Side-chain swaps in a minibinder against a Peptoniphilus HicB family protein

A loop phenylalanine, one of a cluster that runs on into a strand, is the most distinctive residue of this site on a HicB family protein from Peptoniphilus. Beside it lies a helix bearing acidic residues, tyrosines and a cysteine. All structures and changes in binding described here are computed predictions, not measurements.

Target sequence: MKLLKYKNLSGSYTFDSRDNVYIGKILGIEGFFSFFGDTEEEAIQDFREACKCYLEYSEPSVKD

Starting binder, 85 residues: SLSRRQQLLIKVAMREAEQYIPDMSEEVQNIVRSLYDRVENGEISLDQMVELVEELQREHPDEIRANPFVVKMLYVFIARMRHLQ

Predicted complex (target, then binder):
């Protein structure tokens, strides 16, 4: 499983056979902020977009 | 109509929400579930969802203070829906 990075955020993903999709989570934050894609490349791009959305609406205490 | 990416986001978001709301009152849980369902079905716009999330916070302030991730989850969902085309 690959570890993704965007600025100070990390993400990990796996293949979900139920929905036939790559799905992942931004790590090290409170809450669930999923990303996904039909291919690994799409999921990696969606990770970057999900991180942008999180940082846009995040509170200062993003750790823990 | 919703894009394929938006439809998938709703499905994942609803599944994830069920992990965060069980400790809340049944009324609040039903409101949260209804928000996702109504966006999925086209009954409300994303702008209307924002208004309903604000109403949820006004009507249930103590529960939202005790579980602030629910509101953040809803706002991040709205933002992501707007950015997926």
């Amino acid at each position: 499983m690959k570890l993704l990075k965007y600025k100070n955020l990390s993400g990990s993903y796996t293949f979900d056979s139920r929905d036939n999709v790559y799905i992942g989570k931004i790590l090290g934050i409170e809450g669930f902020f999923s990303f996904f894609g039909d291919t690994e490349e799409e999921a990696i791009q969606d990770f970057r977009e999900a991180c942008k959305c999180y940082l846009e609406y995040s509170e200062p205490s993003v750790k823990d | 109509s919703l894009s394929r990416r938006q439809q998938l986001l709703i499905k994942v978001a609803m599944r994830e929400a069920e992990q965060y709301i069980p400790d809340m009152s049944e009324e609040v849980q039903n409101i949260v579930r209804s928000l996702y369902d109504r966006v999925e079905n086209g009954e409300i716009s994303l702008d209307q969802m924002v208004e309903l999330v604000e109403e949820l916070q006004r009507e249930h302030p103590d529960e939202i203070r005790a579980n602030p991730f629910v509101v953040k989850m809803l706002y991040v969902f709205i933002a992501r829906m707007r950015h997926l085309q």

The binder meets the target with helices 1 and 5. Each mutant carries one or more swaps in the binder and is compared with the parent sequence, the best design up to that point.

Valine in place of Arg80, on helix 5, comes out behind in the prediction. The arginine hydrogen-bonds to the backbone of target Ser34, forms a salt bridge with target Asp46 and rests on target Ala50 and Cys53. With valine the binder cannot be placed reliably, perhaps because it needs arginine's reach and charge. Arg80 stays.

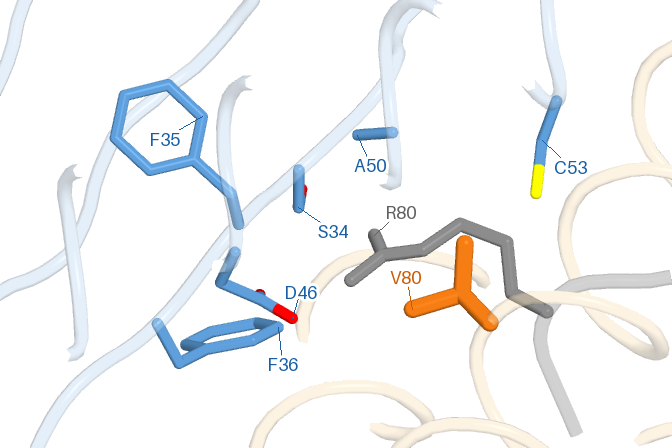
Valine in place of Arg80 near target Ser34, Asp46, Ala50 and Cys53, with the old side chain gray, the new one orange and target residues blue. Each close-up shows one of several predicted models, with close polar atoms joined by dashes; some don't hold up in repeat predictions, and the text doesn't count them.

Arginine in place of Lys11, on helix 1, leaves the prediction about level. The lysine's salt bridge with target Asp19 disappears and arginine finds no lasting partner, which suggests that this pairing matters little. Lys11 remains.

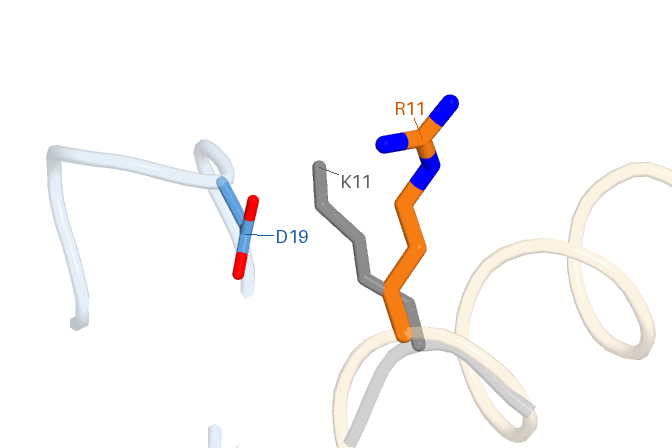
Arginine in place of Lys11, beside target Asp19.

With glutamine in place of Val12, predicted binding is essentially unchanged. Both side chains lie against target Ile23, so this helix 1 position seems to tolerate a longer, polar residue. The swap is not kept.

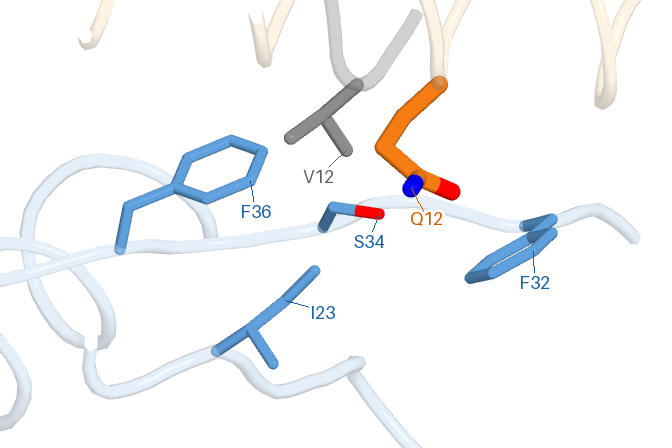
Glutamine in place of Val12, with target Ile23, Phe32, Ser34 and Phe36.

Aspartate in place of Glu16, also on helix 1, comes out ahead in the prediction. It keeps glutamate's contact with target Phe32 and adds hydrogen bonds to the backbone and side chain of target Ser34. The shorter side chain probably sets the carboxylate at a better distance from the strand. Binder Met73 also gains contact with target Phe33, and binder His83 with target Glu49. Asp16 joins the parent sequence.

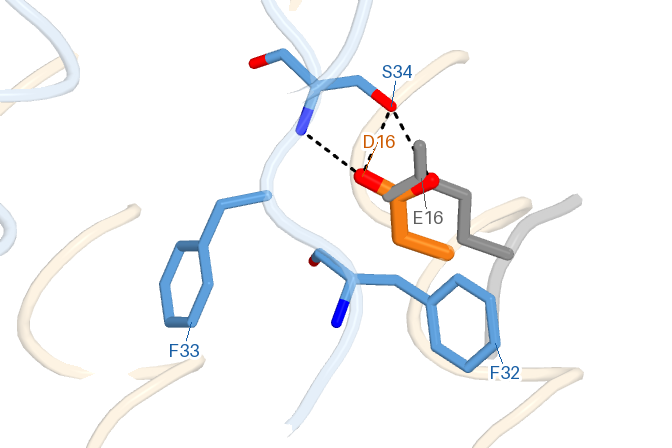
Aspartate in place of Glu16, with target Phe32, Phe33 and Ser34.

The mutant with isoleucine in place of Arg5 falls behind in the prediction. Early in helix 1, the arginine hydrogen-bonds to the backbone of target Phe36 and pairs with target Glu42 and Asp46. Isoleucine only leans on that phenylalanine, and although binder Tyr20 gains contact with target Phe32, the acidic patch appears to prefer a positive charge. Arg5 is retained.

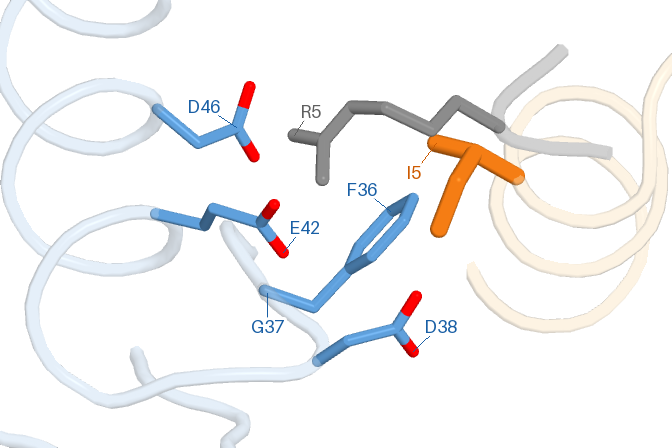
Isoleucine in place of Arg5, with target Phe36, Glu42 and Asp46.

Alanine in place of His83, near the end of helix 5, makes little difference to the prediction. The histidine's contact with target Glu49 is lost, while binder Val12 picks up target Ser34. The parent sequence stands.

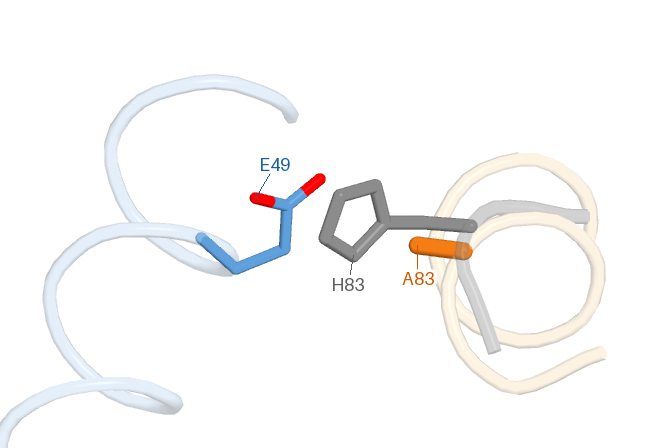
Alanine in place of His83, beside target Glu49.

Lysine in place of Glu54, together with asparagine in place of Phe69, moves the design ahead in the prediction. Position 54, on helix 3, has no stable target contact before or after. On helix 5, the phenylalanine merely touches target Glu30, whereas asparagine also hydrogen-bonds to it, plausibly a better match for a polar loop residue. Binder Val12, Tyr20 and Met73 gain contacts with target Ile23, Phe32 and Gly31, respectively. Neither swap can be credited alone, and both are carried forward.

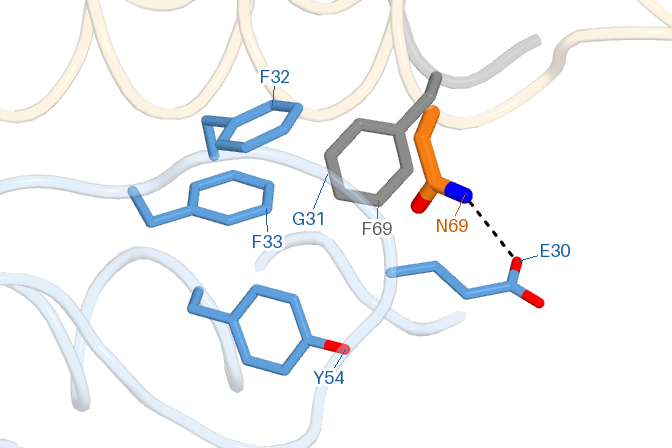
Asparagine in place of Phe69, with target Glu30, Gly31 and Phe33.

A mutant combining leucine in place of Asp16 with tyrosine in place of Asn69 comes out behind in the prediction. Leucine still meets target Phe32, and tyrosine lies on target Glu30 and Gly31, but the hydrogen bonds to target Ser34 and Glu30 are gone. Binder Val12, Gln19 and Met73 also lose contacts. The missing hydrogen bonds are a plausible cause, though the two swaps cannot be separated. Neither is kept.

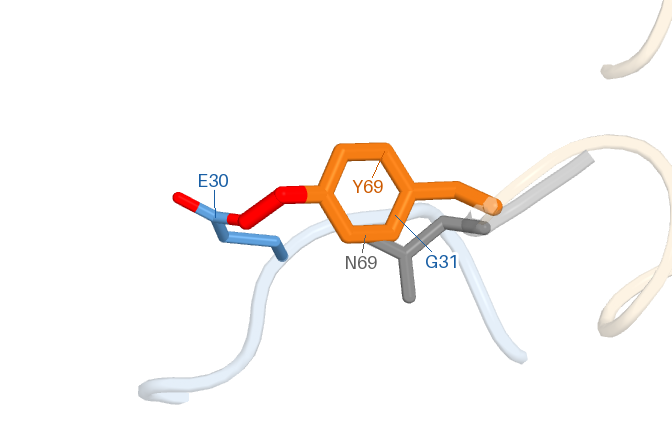
Tyrosine in place of Asn69, with target Glu30 and Gly31.

Leucine in place of Lys72 puts the binder ahead in the prediction. From helix 5, the lysine touches target Phe33 and Ser58, while leucine also reaches target Tyr54 and Tyr57. This aromatic surface probably suits a compact nonpolar side chain better than a charged one. Meanwhile binder Asn69 shifts its hydrogen bond to the backbone of target Glu30, and binder Ala79 loses target Tyr57. Leu72 enters the parent sequence.

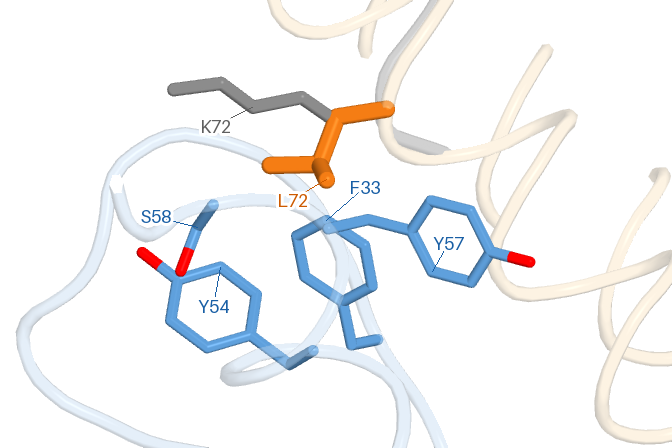
Leucine in place of Lys72, with target Phe33, Tyr54, Tyr57 and Ser58.

On this new parent sequence, alanine in place of His83 is predicted to be about even. The histidine only grazes target Glu49 and Cys53, and alanine still brushes the glutamate, so there seems little to lose. His83 stays.

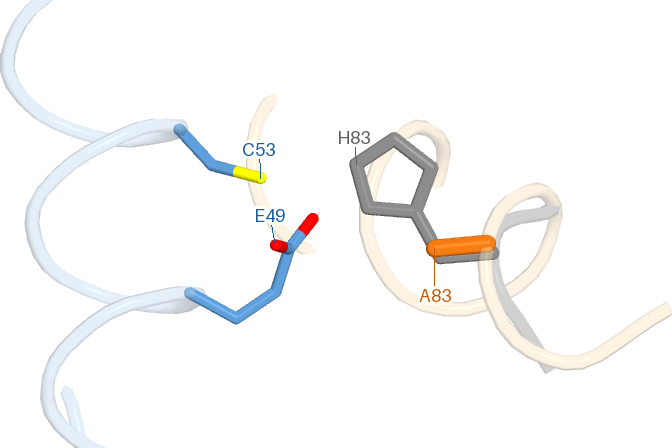
Alanine in place of His83, with target Glu49 and Cys53.

With valine in place of Asn69, the mutant comes out ahead in the prediction. Valine gives up the hydrogen bond to the backbone of target Glu30, but stays against that residue and adds target Phe33. Binder Tyr20 loses contact with target Gly31. Nonpolar contact with the ring may be worth more than the hydrogen bond, and neither phenylalanine nor tyrosine makes that contact in the earlier designs. Val69 is carried forward.

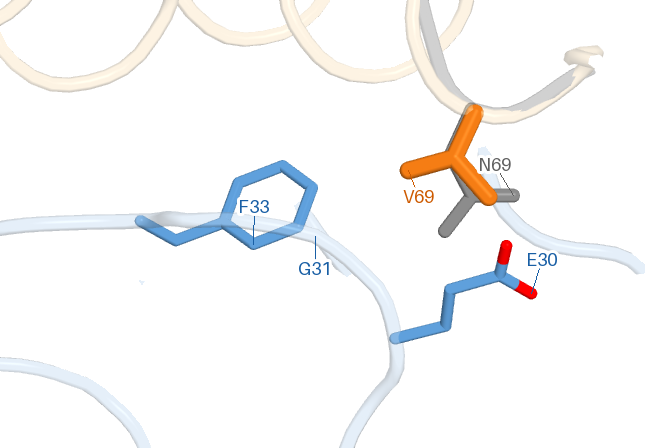
Valine in place of Asn69, with target Glu30, Gly31 and Phe33.

Glutamate in place of Tyr20, on helix 1, roughly ties with the parent sequence in the prediction. Either residue rests on target Phe32, and binder Val69 gains target Gly31. An aromatic ring appears optional here, but Tyr20 remains.

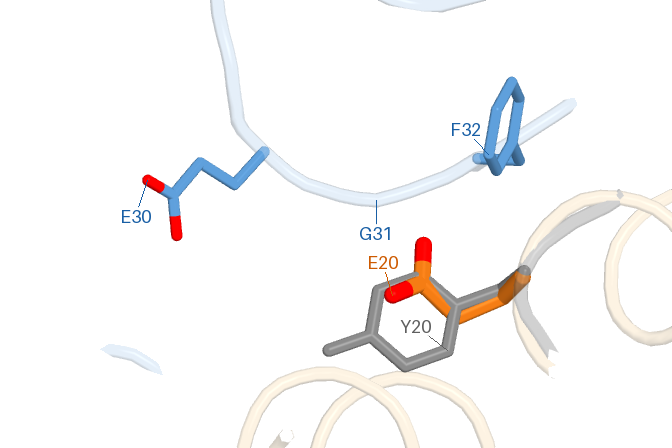
Glutamate in place of Tyr20, with target Glu30, Gly31 and Phe32.

Isoleucine in place of Val76, paired with serine in place of Arg80, lands far behind in the prediction. In the parent sequence, Val76 sits among target Phe33, Cys53 and Tyr57, while Arg80 links target Ser34 and Asp46. The mutant gives no trustworthy model of the complex. Losing the arginine would fit the earlier valine result, though crowding by isoleucine may contribute. Both swaps are dropped.

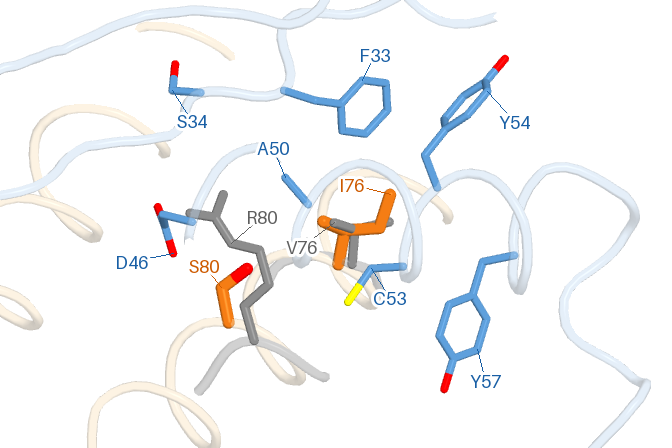
Isoleucine in place of Val76 and serine in place of Arg80, with target Phe33, Ser34, Asp46, Cys53 and Tyr57.

Lysine in place of Arg5 comes out about level in the prediction. It keeps the salt bridge to target Glu42 but lets go of target Asp46 and Phe36. Set beside the isoleucine result, this suggests that positive charge matters more than arginine's particular shape. The parent sequence keeps Arg5.

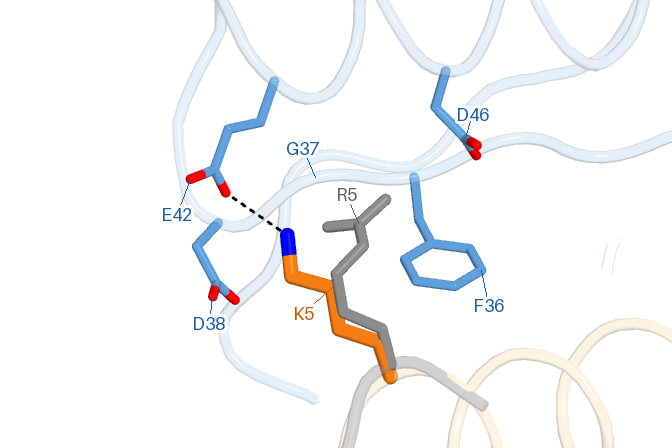
Lysine in place of Arg5, with target Phe36, Glu42 and Asp46.

Alanine in place of His83, now alongside Val69, again leaves predicted binding much the same. Here the histidine hydrogen-bonds to target Glu49, which alanine scarcely reaches, and the mutant also loses the salt bridge from binder Arg15 to target Asp19. Neither interaction seems essential, and the swap is not adopted.

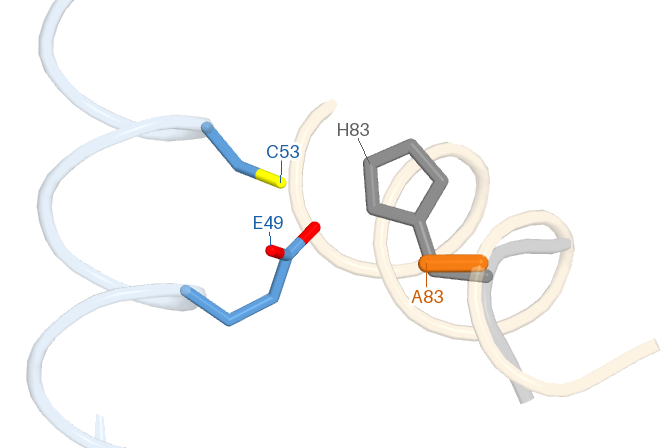
Alanine in place of His83, near target Glu49 and Cys53.

Valine in place of Met73 drops the mutant far behind in the prediction. The methionine extends from helix 5 across target Phe32 and Phe33, whereas valine reaches only the latter. On helix 1, Asp16 loses its hydrogen bond to the backbone of target Ser34, and binder Arg15 parts from target Arg18 and Asp19. The long, flexible side chain may therefore help seat both helices. Met73 is retained.

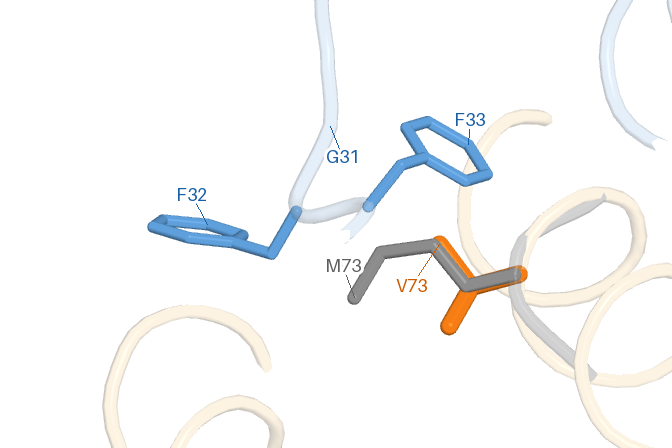
Valine in place of Met73, with target Gly31, Phe32 and Phe33.

For glutamate in place of Arg15, the prediction hardly moves. The arginine pairs with target Asp19 but also lies near the positive target Arg18, so attraction and repulsion may cancel. Glutamate holds no lasting contact. Binder Gln19 gains a hydrogen bond to target Lys25, and binder Val12 loses target Ile23. Arg15 stays.

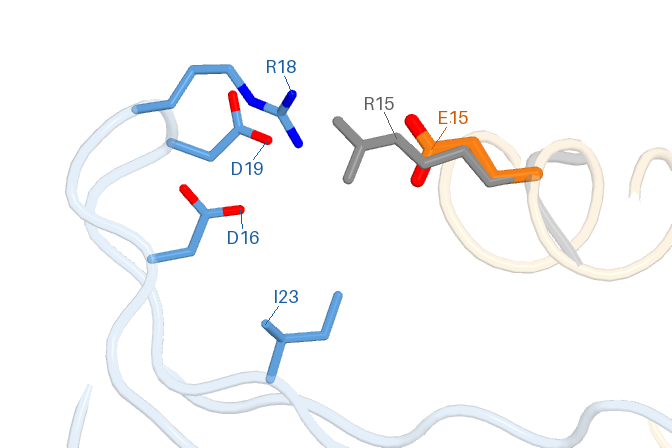
Glutamate in place of Arg15, with target Arg18, Asp19 and Ile23.

Methionine in place of Gln19, combined with phenylalanine in place of Leu72, comes out behind in the prediction. Position 19 still touches target Phe32, and position 72 keeps all its partners, so their own contacts do not explain the result. Binder Val12 gains target Phe36, while binder Val69 loses target Phe33, possibly through crowding by the new ring. Neither swap can be singled out, and neither is kept.

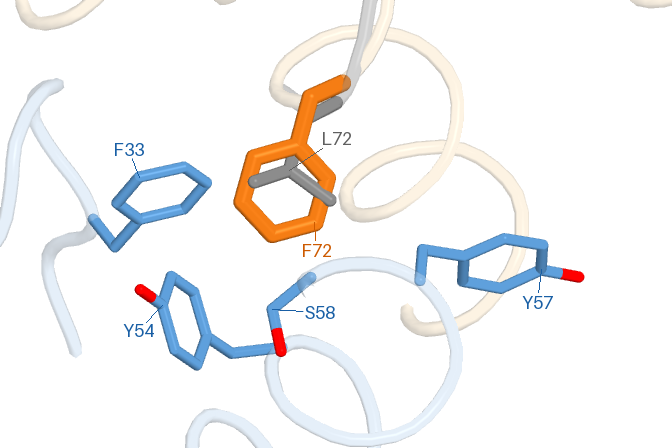
Phenylalanine in place of Leu72, with target Phe33, Tyr54, Tyr57 and Ser58.

The best design overall carries Asp16, Lys54, Val69 and Leu72. It comes out far ahead of the starting binder in the prediction, and its interface is modelled with confidence.

Final binder: SLSRRQQLLIKVAMRDAEQYIPDMSEEVQNIVRSLYDRVENGEISLDQMVELVKELQREHPDEIRANPVVVLMLYVFIARMRHLQ

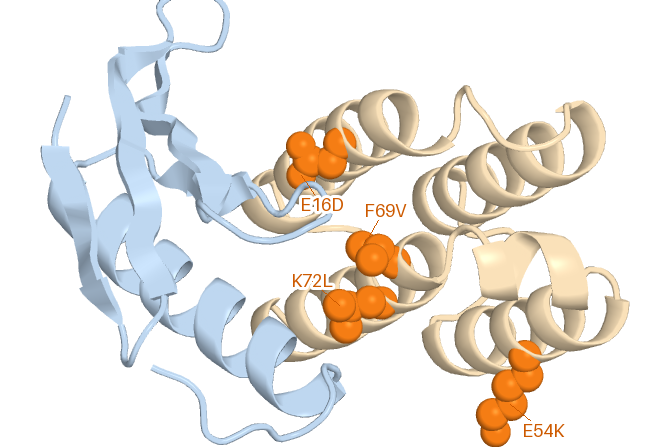
The final complex, with the target pale blue, the binder pale orange and side chains that differ from the start as orange spheres.

Against this target, the predictions favor nonpolar side chains on helix 5 around target Phe33: a small valine at binder position 69, a leucine at 72 that reaches target Tyr54 and Tyr57, and a methionine at 73 long enough to cover target Phe32 as well. Binder Val76 shares this surface but is never varied alone. Beside that patch, they favor a short aspartate at 16 for target Ser34, an arginine at 80 spanning target Ser34 and Asp46, and a positive residue at 5 facing target Glu42.

Binder positions 11, 12, 15, 20 and 83 tolerate the swaps tried, and the contribution of Lys54 is unresolved. The predictions argue against shortening Met73, replacing Arg80 with a small residue, removing the charge at 5 or leaving lysine at 72. Leucine at 16 and aromatic rings at 69 or 72 also look unfavorable, though that evidence comes only from paired swaps.